Designing a minibinder against a bacterial peptidase M15B domain

A helical surface rich in alanine and lysine poses an awkward chemical problem. Alanine offers only a methyl group to grip, while lysine is flexible and has a split character, with a hydrocarbon stem and a charged tip. That is the surface presented here by a bacterial peptidase M15B domain-containing protein, and the binder is a 64-residue miniprotein that lays a β-sheet across it. Every structure and outcome described here is a computed prediction, with no binding measurement behind it.

Target sequence: MARIDTLEVSMKKKVAALLIAAEAATKVRWVVTAGRRTMAEQEAIYAQGRTAPGKVVSNARPGSSAHNYGLAADLAPLKKNGSIWWEAPRKIWQQMADEAVKLGLTSGFYFKTIFDAPHVEDPAWRQQQALWKAGQVHVA

Starting binder sequence: MDYKEIYDKDNFAIILIKMKDKYLIAVLQFDKKGNLVYAKGYIVKEEEVEEKIKELIEKVKKLQ

Predicted complex (target, then binder):
Amino acid sequence: MARIDTLEVSMKKKVAALLIAAEAATKVRWVVTAGRRTMAEQEAIYAQGRTAPGKVVSNARPGSSAHNYGLAADLAPLKKNGSIWWEAPRKIWQQMADEAVKLGLTSGFYFKTIFDAPHVEDPAWRQQQALWKAGQVHVA
Amino acid sequence: MDYKEIYDKDNFAIILIKMKDKYLIAVLQFDKKGNLVYAKGYIVKEEEVEEKIKELIEKVKKLQ
């Protein structure tokens, strides 16, 4: 299953449009490198470098990541050969971020605390988090 | 916001996005499991938007 297909329907539409808009703006192709992350997946990632071996890779506990609600995705530009262009200039990442903002998303490029250029999220995830904490919605 | 969802029916979505002095129209198709199987963008001038949308909706309806 492609990572975009793990997203909530409303987010899937926005991310699909974002892939097209980012390509139009930057003249390179983009892909989704991460989509939904279950509560169990989030717990395992949070445990790395704490109660499990490895490096610390997330400061978010289960329920504290927009990815847990299918309302976040990570995107990356591609090189011509199809591999991910992680070292793309900052301007390339910013152009994708600006297209995400036009679609009503929040971009990790503009996070004031931790810069996260690939990351986009629908701010509605905070409302879903509140409902989940209150026991009013199920989140896998 | 600089976007509008102008069609959402029968596993198709059409989204209009404003890009400076032009518009991007994204046509998306999903399969019956909800997986994205087609995506294409059209860049048009503002005065062409209405006609292009009508054309794309008619094409989508013919695929139904």

In the starting model, binder Leu24, Ala26 and Leu28 on the third strand lie along target Ala21, Ile20, Ala17, Ala16 and Lys13. Binder Ala13, Ile15 and Phe30 also meet target Lys13, whose charge pairs with binder Glu5 and Asp8. At one end, binder Met19 covers target Ala24 and Ala25, binder Tyr3 and Ile17 meet target Leu103, and binder Asp2 rests against target Lys102. At the other, a binder loop carrying Gly34, Asn35 and Leu36 reaches target Asp5 and Lys12 and makes backbone hydrogen bonds. All swaps are in the binder, and each trial is built on and compared with the best design so far, initially this one.

Trial 1, Met19Ile + Ala39Ile, is strongly disfavored by the calculation. Met19 had covered target Ala24 and Ala25 from the second strand, and Ala39 had just grazed target Ile20 from the fourth. The variant cannot be placed on the target with confidence, so there are no new contacts to read. Isoleucine branches close to the backbone, and it may lack the reach of methionine at 19 or be too bulky at 39.

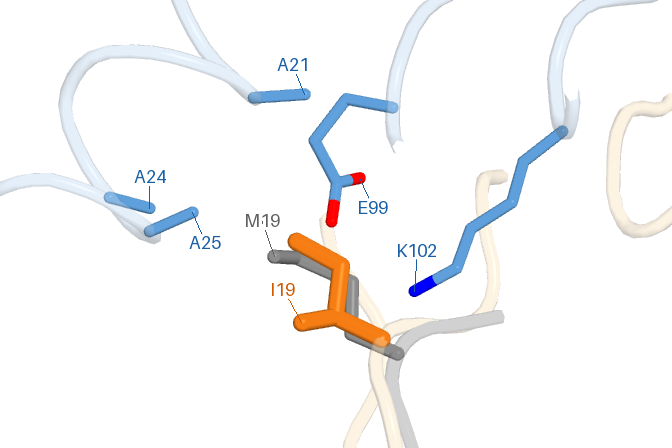
Met19Ile near target Ala24, Ala25 and Glu99, with the old side chain in gray, the new one in orange and target residues in blue. The close-ups each come from a single predicted structure, whose polar contacts are dashed; some don't hold up in repeat predictions, and the text doesn't count them.

With Asp8Ala + Ala13Gly in trial 2, predicted affinity is much lower. Both swaps take something away from target Lys13. The salt bridge from Asp8 dwindles to a faint touch from alanine, and Gly13 loses the contact that the alanine methyl made. Glycine is also a poor strand former, so the cost may include a looser sheet as well as a less well enclosed lysine.

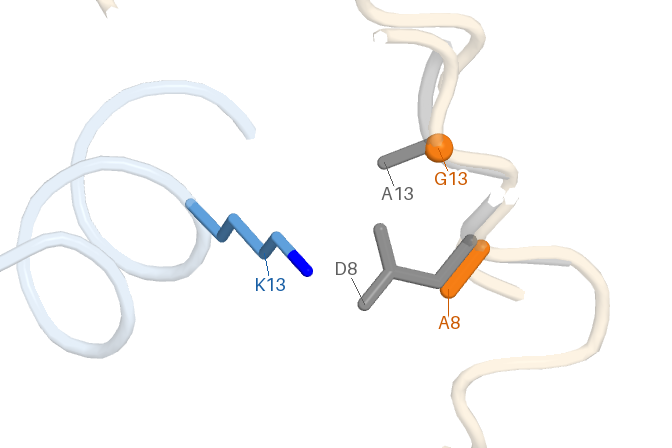
Asp8Ala and Ala13Gly beside target Lys13.

Trial 3 brings Met1Val + Asn35Phe, which ranks worse. Val1 brushes target Lys102 and Gly104, where the methionine had no lasting contact. Phe35 still lies against target Asp5, as the asparagine did, and also reaches target Met1. The added contacts do not explain the drop, although an aromatic ring may be a poor neighbor for a carboxylate that needs to stay solvated.

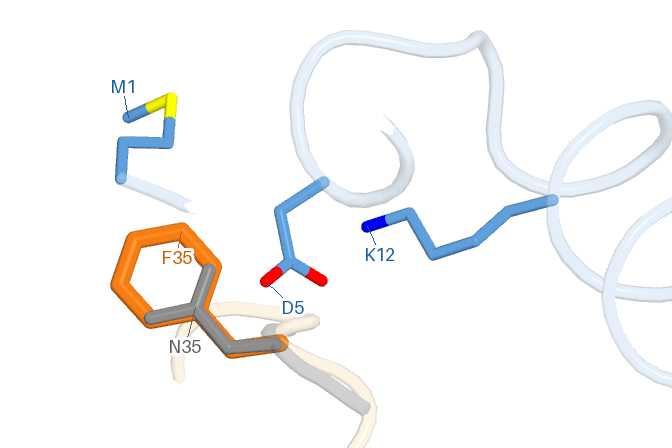
Asn35Phe with target Met1, Asp5 and Lys12.

Phe30Tyr + Ala39Leu, in trial 4, ranks far worse, and no reliable complex emerges. Phe30 had rested on target Lys12 and Lys13, and tyrosine adds a hydroxyl that needs both room and a partner. Leucine puts a much larger group at 39, next to target Ile20. Enlarging Ala39 has now twice accompanied loss of the pose, which suggests that space is tight there, though a second swap was present each time.

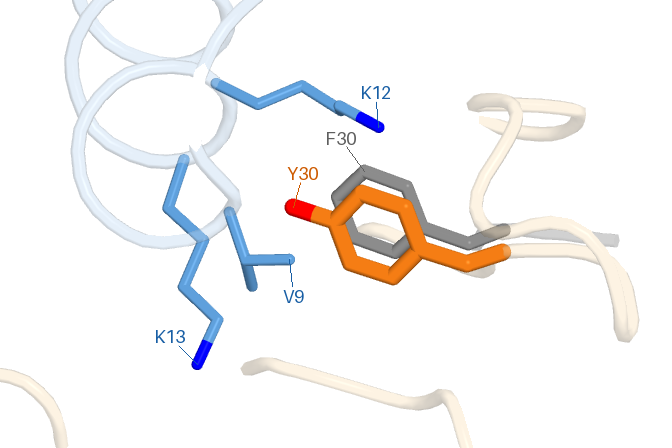
Phe30Tyr with target Val9, Lys12 and Lys13.

The calculation heavily disfavors trial 5, Glu5Arg + Ala13Arg, and finds no dependable binding mode for it. Glu5 had formed a salt bridge with target Lys13, and Ala13 had sat against the same lysine. The swaps remove an acid and install two long cations around a positive charge, so repulsion, perhaps with crowding, is the natural inference.

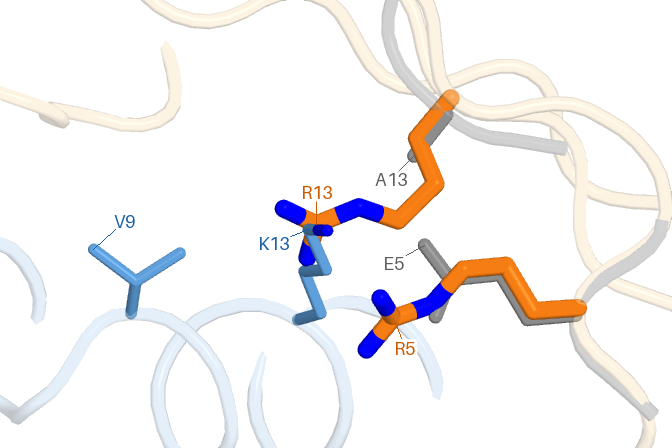
Glu5Arg and Ala13Arg near target Val9 and Lys13, with the variant laid onto the earlier design's pose.

In trial 6, Tyr3Trp + Glu5Leu gives a much lower predicted affinity. Taken alone, the tryptophan looks promising: it keeps the tyrosine's contact with target Leu103, hydrogen bonds to that residue's backbone and reaches target Lys14. Binder Ile15 also picks up target Ala17. But Leu5 makes no persistent contact where the glutamate paired with target Lys13. Losing that salt bridge plausibly outweighs the gains, although the tryptophan cannot be judged separately.

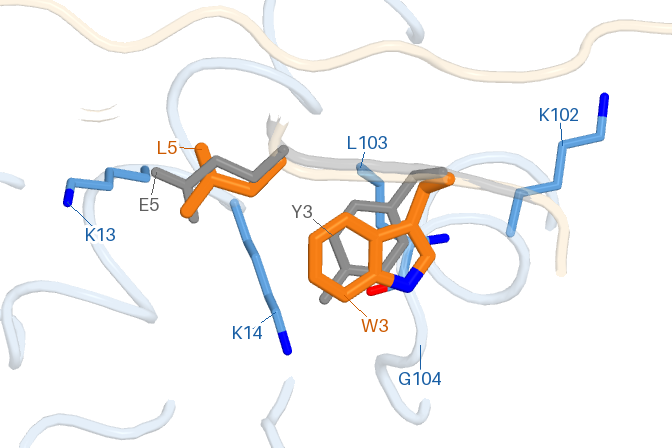
Tyr3Trp and Glu5Leu with target Lys13, Lys14 and Leu103.

Trial 7, Glu5Gln + Ile15Leu, ranks worse. Glutamine has nearly the shape of glutamate without its charge, and it only skims target Lys13. Leu15 trades the isoleucine's firm contact with that lysine for glancing ones with target Lys13, Ala17 and Leu103. A new backbone hydrogen bond from binder Lys18 to target Lys102 does not make up the difference. Together with the arginine and leucine variants, this suggests that the negative charge at position 5 matters.

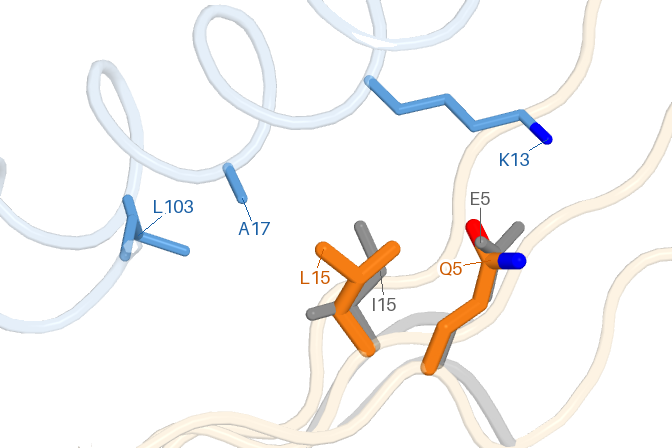
Ile15Leu and Glu5Gln with target Lys13, Ala17 and Leu103.

Trial 8, Asn35Arg + Glu46Pro, is favored by the calculation and becomes the best design so far. Arg35 lies against target Asp5, as the asparagine did. No salt bridge is modelled, but a cation may suit that acidic neighbor better than an amide or a phenyl ring. Position 46, in the binder's helix, stays clear of the target before and after, so any effect of the proline is presumably on the binder's own conformation. The backbone hydrogen bond between binder Lys18 and target Lys102 appears here too. Both swaps are carried forward, with the credit unresolved.

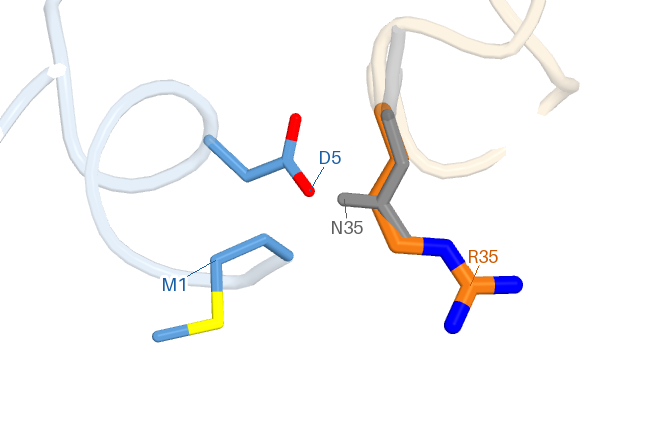
Asn35Arg beside target Met1 and Asp5.

For Lys18Glu + Leu28Lys in trial 9, predicted affinity falls steeply and the binder's placement becomes uncertain. Leu28 had sat against target Lys13 and Ala16 in the middle of the interface. A lysine there would bring a positive charge into a nonpolar contact, right beside another lysine. That looks the likelier problem, since binder Lys18 had bonded to target Lys102 through backbone, which glutamate should also be able to do.

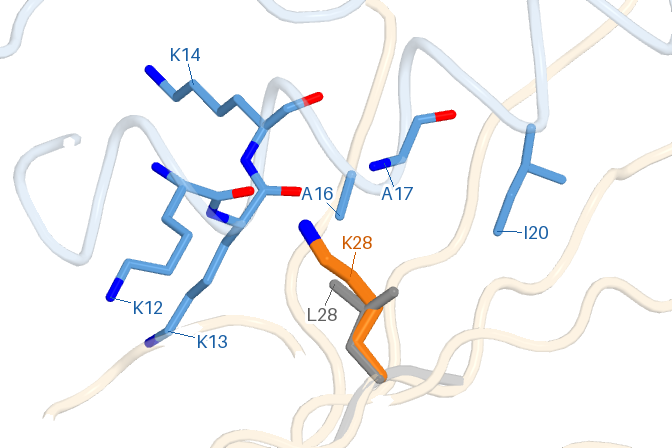
Leu28Lys near target Lys13, Ala16 and Ala17, with the variant laid onto the earlier design's pose.

Trial 10 pairs Leu24Tyr + Leu36Ile and ranks far worse, with no trustworthy pose. Leu24 had fitted against target Ile20 and Ala21, where a long, polar-tipped ring may not find room. Leu36 had both touched target Ala16 and made a backbone hydrogen bond to target Asp5. Moving its branch point toward the backbone could disturb the loop's shape, so even this conservative-looking swap remains a suspect.

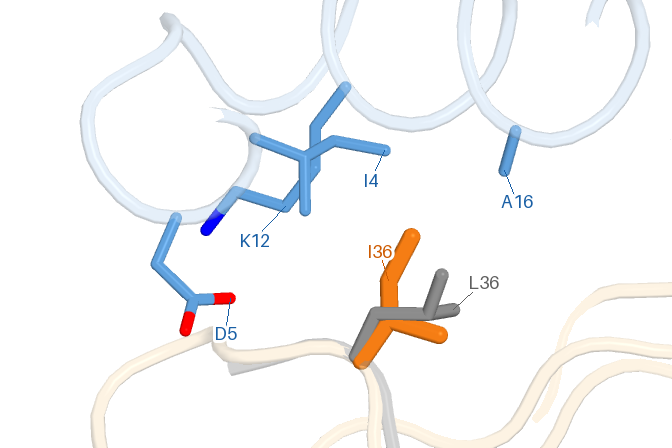
Leu36Ile with target Ile4, Asp5, Lys12 and Ala16.

Ile17Ala + Phe30Trp is strongly disfavored in trial 11. Ala17 of the binder hardly reaches target Leu103, which the isoleucine had met squarely, and Trp30 keeps target Lys13 but lets go of Lys12. Binder Glu5 gains some packing against target Lys13, but the losses spread widely: binder Met19 leaves target Ala24, binder Leu36 leaves target Ala16, and the backbone bond from binder Lys18 disappears. Shrinking one side chain while enlarging another seems to unseat the sheet.

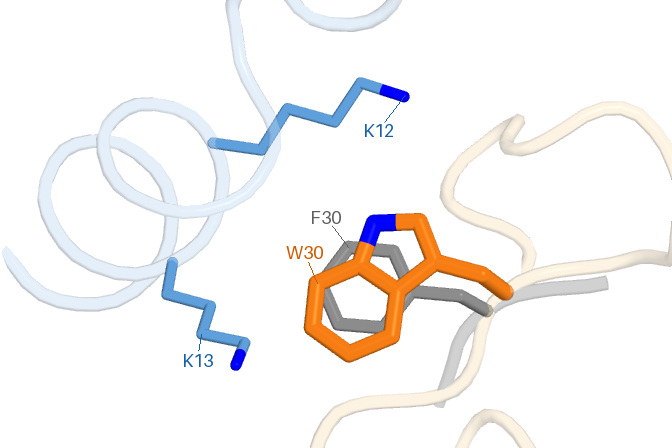
Phe30Trp beside target Lys12 and Lys13.

Trial 12, Asp2Leu + Ala13Val, has higher predicted affinity and takes over as the best design so far. The partners are unchanged, with position 2 against target Lys102 and position 13 against target Lys13. The aspartate had made no salt bridge, so leucine may simply offer a better surface for the lysine's hydrocarbon stem. Valine may do the same at 13, and it also favors strand geometry. With the earlier glycine and arginine variants, that would fit a preference for a compact nonpolar group at 13, although none of the three was tested alone.

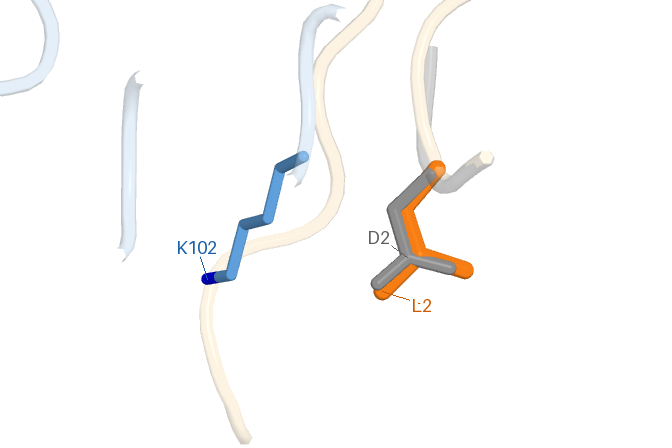
Asp2Leu beside target Lys102.

In trial 13, Met19Lys + Ala39Ser ranks worse. Lys19 gives up the methionine's cover of target Ala24 and Ala25 and forms a salt bridge with target Glu99, but this brings it close to the like charge of target Lys102. The backbone bond from binder Lys18 to that residue is lost as well. Meanwhile Ser39 settles more fully against target Ile20, and binder Ala26 gains contact with target Ala17. The new ion pair apparently cannot pay for the lost nonpolar contact and the nearby repulsion.

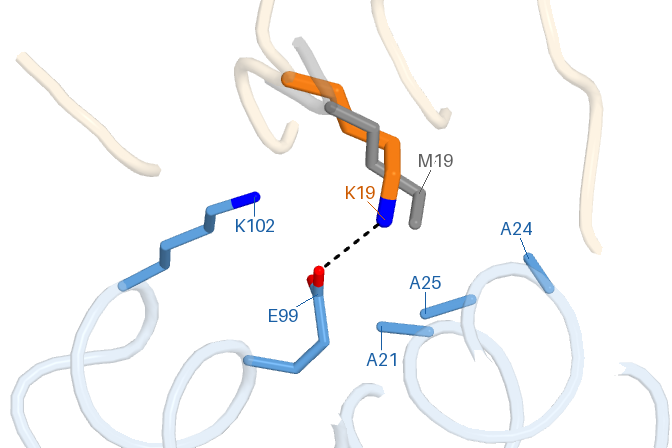
Met19Lys with target Ala24, Ala25, Glu99 and Lys102.

Predicted affinity is far lower for trial 14, Gly41Val + Ile43Met, whose position on the target is left unresolved. Both residues are on the fourth strand, where Gly41 had only just met target Ile20 and Ile43 had only just met target Ala24. A light contact need not mean spare room. Glycine may be what lets the sheet come so close to target Ile20, and valine could hold it off, though the methionine may contribute too.

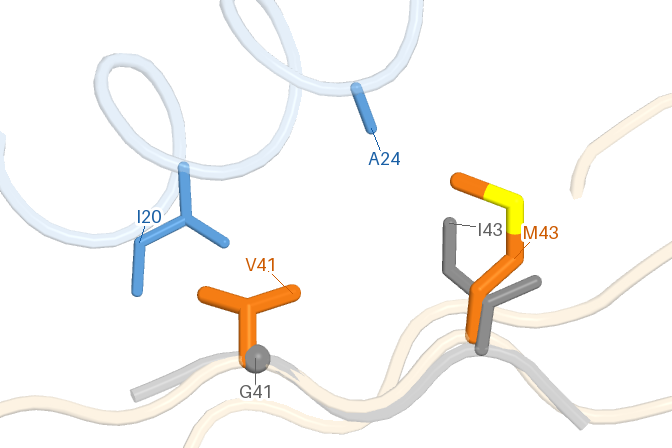
Gly41Val and Ile43Met near target Ile20 and Ala24, with the variant laid onto the earlier design's pose.

Trial 15, Lys18Arg + Leu28His, also ranks far worse and yields no credible docked structure. Arginine keeps the charge at 18 and should leave the backbone free to bond to target Lys102. Histidine replaces the leucine against target Lys13 and Ala16 with a flat, polar ring. As with lysine at this position, the likely trouble is polarity where an aliphatic surface had fitted.

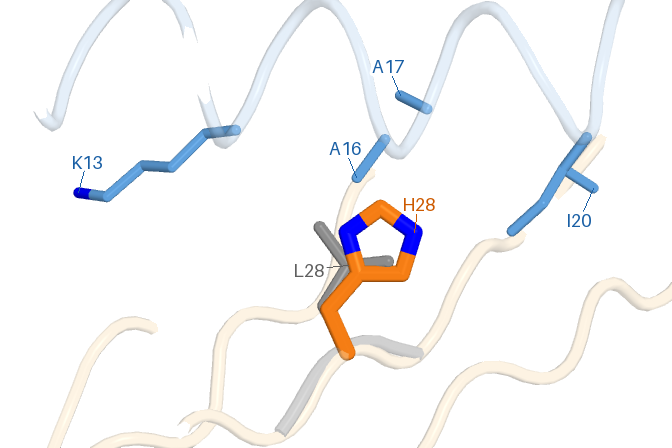
Leu28His near target Lys13, Ala16, Ala17 and Ile20, with the variant laid onto the earlier design's pose.

The calculation favors Ile15Met + Met19Phe in trial 16, making it the best design so far. Met15 keeps the contact with target Lys13 and extends to target Ala17, perhaps because an unbranched chain follows the surface more easily than isoleucine or leucine. Phe19 still covers target Ala24 and Ala25 and now also lies against target Glu99. A broad ring is a sensible match for a shallow alanine patch, and it brings no charge toward target Lys102. Binder Tyr3 also gains a hydrogen bond to target Lys14.

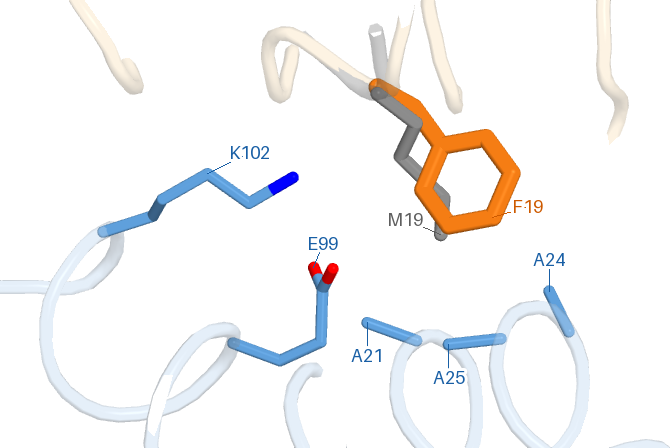
Met19Phe with target Ala21, Ala24, Ala25 and Glu99.

Trial 17, Phe19Met + Leu24Met, ranks far worse. The restored Met19 makes only fleeting contacts with target Ala21, Ala24, Glu99 and Lys102, while Met24 keeps the leucine's partners, target Ile20 and Ala21. Binder Met15 loses target Ala17, and the backbone bond from binder Lys18 goes too. This supports a role for the phenylalanine, but methionine at 19 had sat well in earlier designs, so the more flexible residue at 24 may share responsibility.

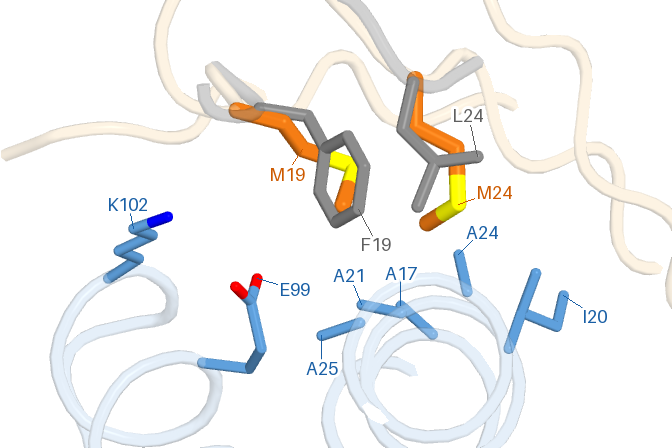
Phe19Met and Leu24Met with target Ile20, Ala21, Ala24, Glu99 and Lys102.

Lys18Pro + Ala39Ser, in trial 18, leaves predicted affinity about the same, and neither swap is kept. Pro18 retains the backbone hydrogen bond to target Lys102. Proline has no amide hydrogen, so this implies a bond through its carbonyl, with little need for the lysine side chain. Ser39 meets target Ile20 just as the alanine now does, while the hydrogen bond from binder Tyr3 to target Lys14 drops out. Tolerance here points further toward Leu28 in trials 9 and 15, and toward Lys19 in trial 13.

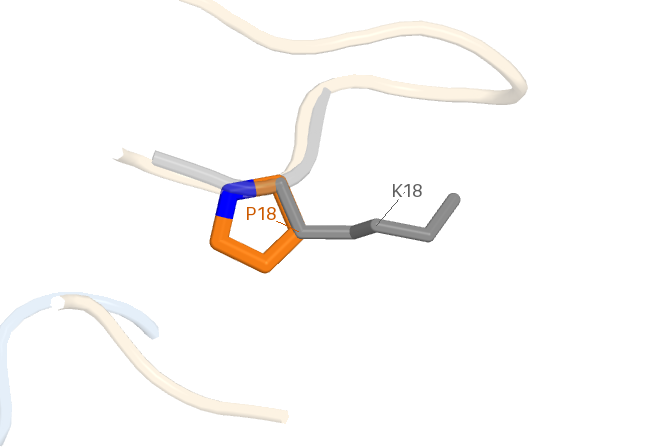
Lys18Pro, with no target residue close enough to be drawn.

Trial 19, Lys18Pro + Ala26Pro, ranks about level with the best design so far, which stays in place. The backbone bond at 18 survives again, and the hydrogen bond from binder Tyr3 is again absent. Pro26 presses against target Ala17, where the alanine had lightly touched target Ala17 and Ile20. The small nonpolar ring seems to fit, but its closer contact brings no net gain in this pairing.

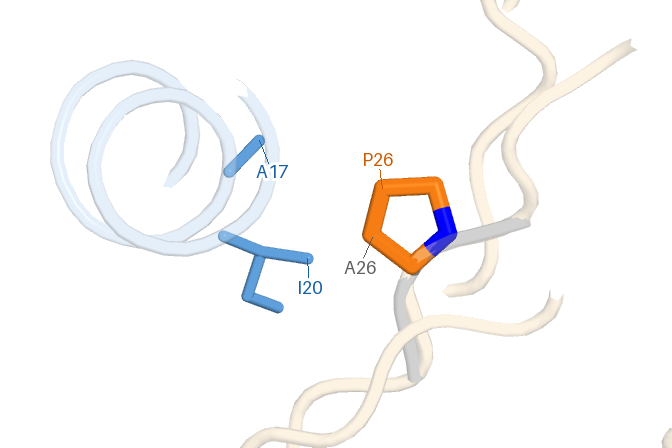
Ala26Pro beside target Ala17 and Ile20.

The overall best is the design from trial 16, which carries Asp2Leu + Ala13Val + Ile15Met + Met19Phe + Asn35Arg + Glu46Pro. It ranks far better than the start, and its interface is predicted with confidence.

Final binder sequence: MLYKEIYDKDNFVIMLIKFKDKYLIAVLQFDKKGRLVYAKGYIVKPEEVEEKIKELIEKVKKLQ

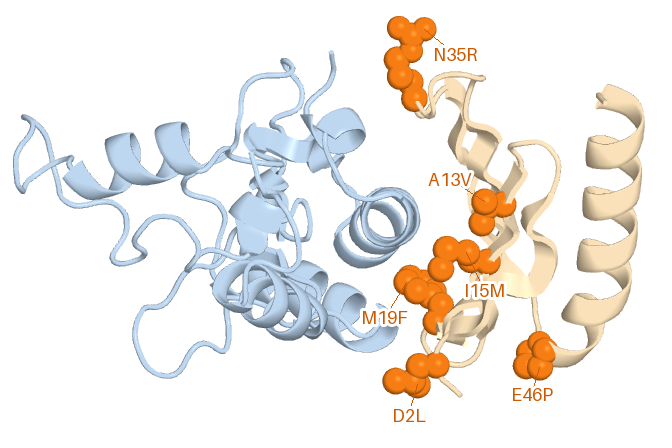
The whole final complex, with the target in pale blue, the binder in pale orange and the side chains that differ from the start as orange spheres.

Because the swaps came in pairs, the preferences at single positions are inferences. Above all, the predictions favor treating target Lys13 as both a charge and a nonpolar surface, with acids at binder positions 5 and 8 and with Val13, Met15, Leu28 and Phe30 around it. Along the rest of that target helix they favor leucine at binder positions 24 and 36 and phenylalanine at 19, over the alanine patch. Binder Tyr3 and Ile17 cover target Leu103, Leu2 suits target Lys102, and Arg35 sits beside target Asp5. Binder positions 18, 34 and 36 hold the edges through backbone hydrogen bonds, and the side chain at 18 appears dispensable.

Facing target Ile20, the calculations favor staying small, with alanine or serine at binder position 39 and glycine at 41. They argue against removing the acids or adding positive charge near target Lys13, against polar groups at binder position 28 or lysine at 19, against trimming Ile17, and against larger rings at 30. What this target is predicted to reward is a close, largely nonpolar fit by a sheet that can lie flat against it, with negative charge waiting at the tip of its central lysine.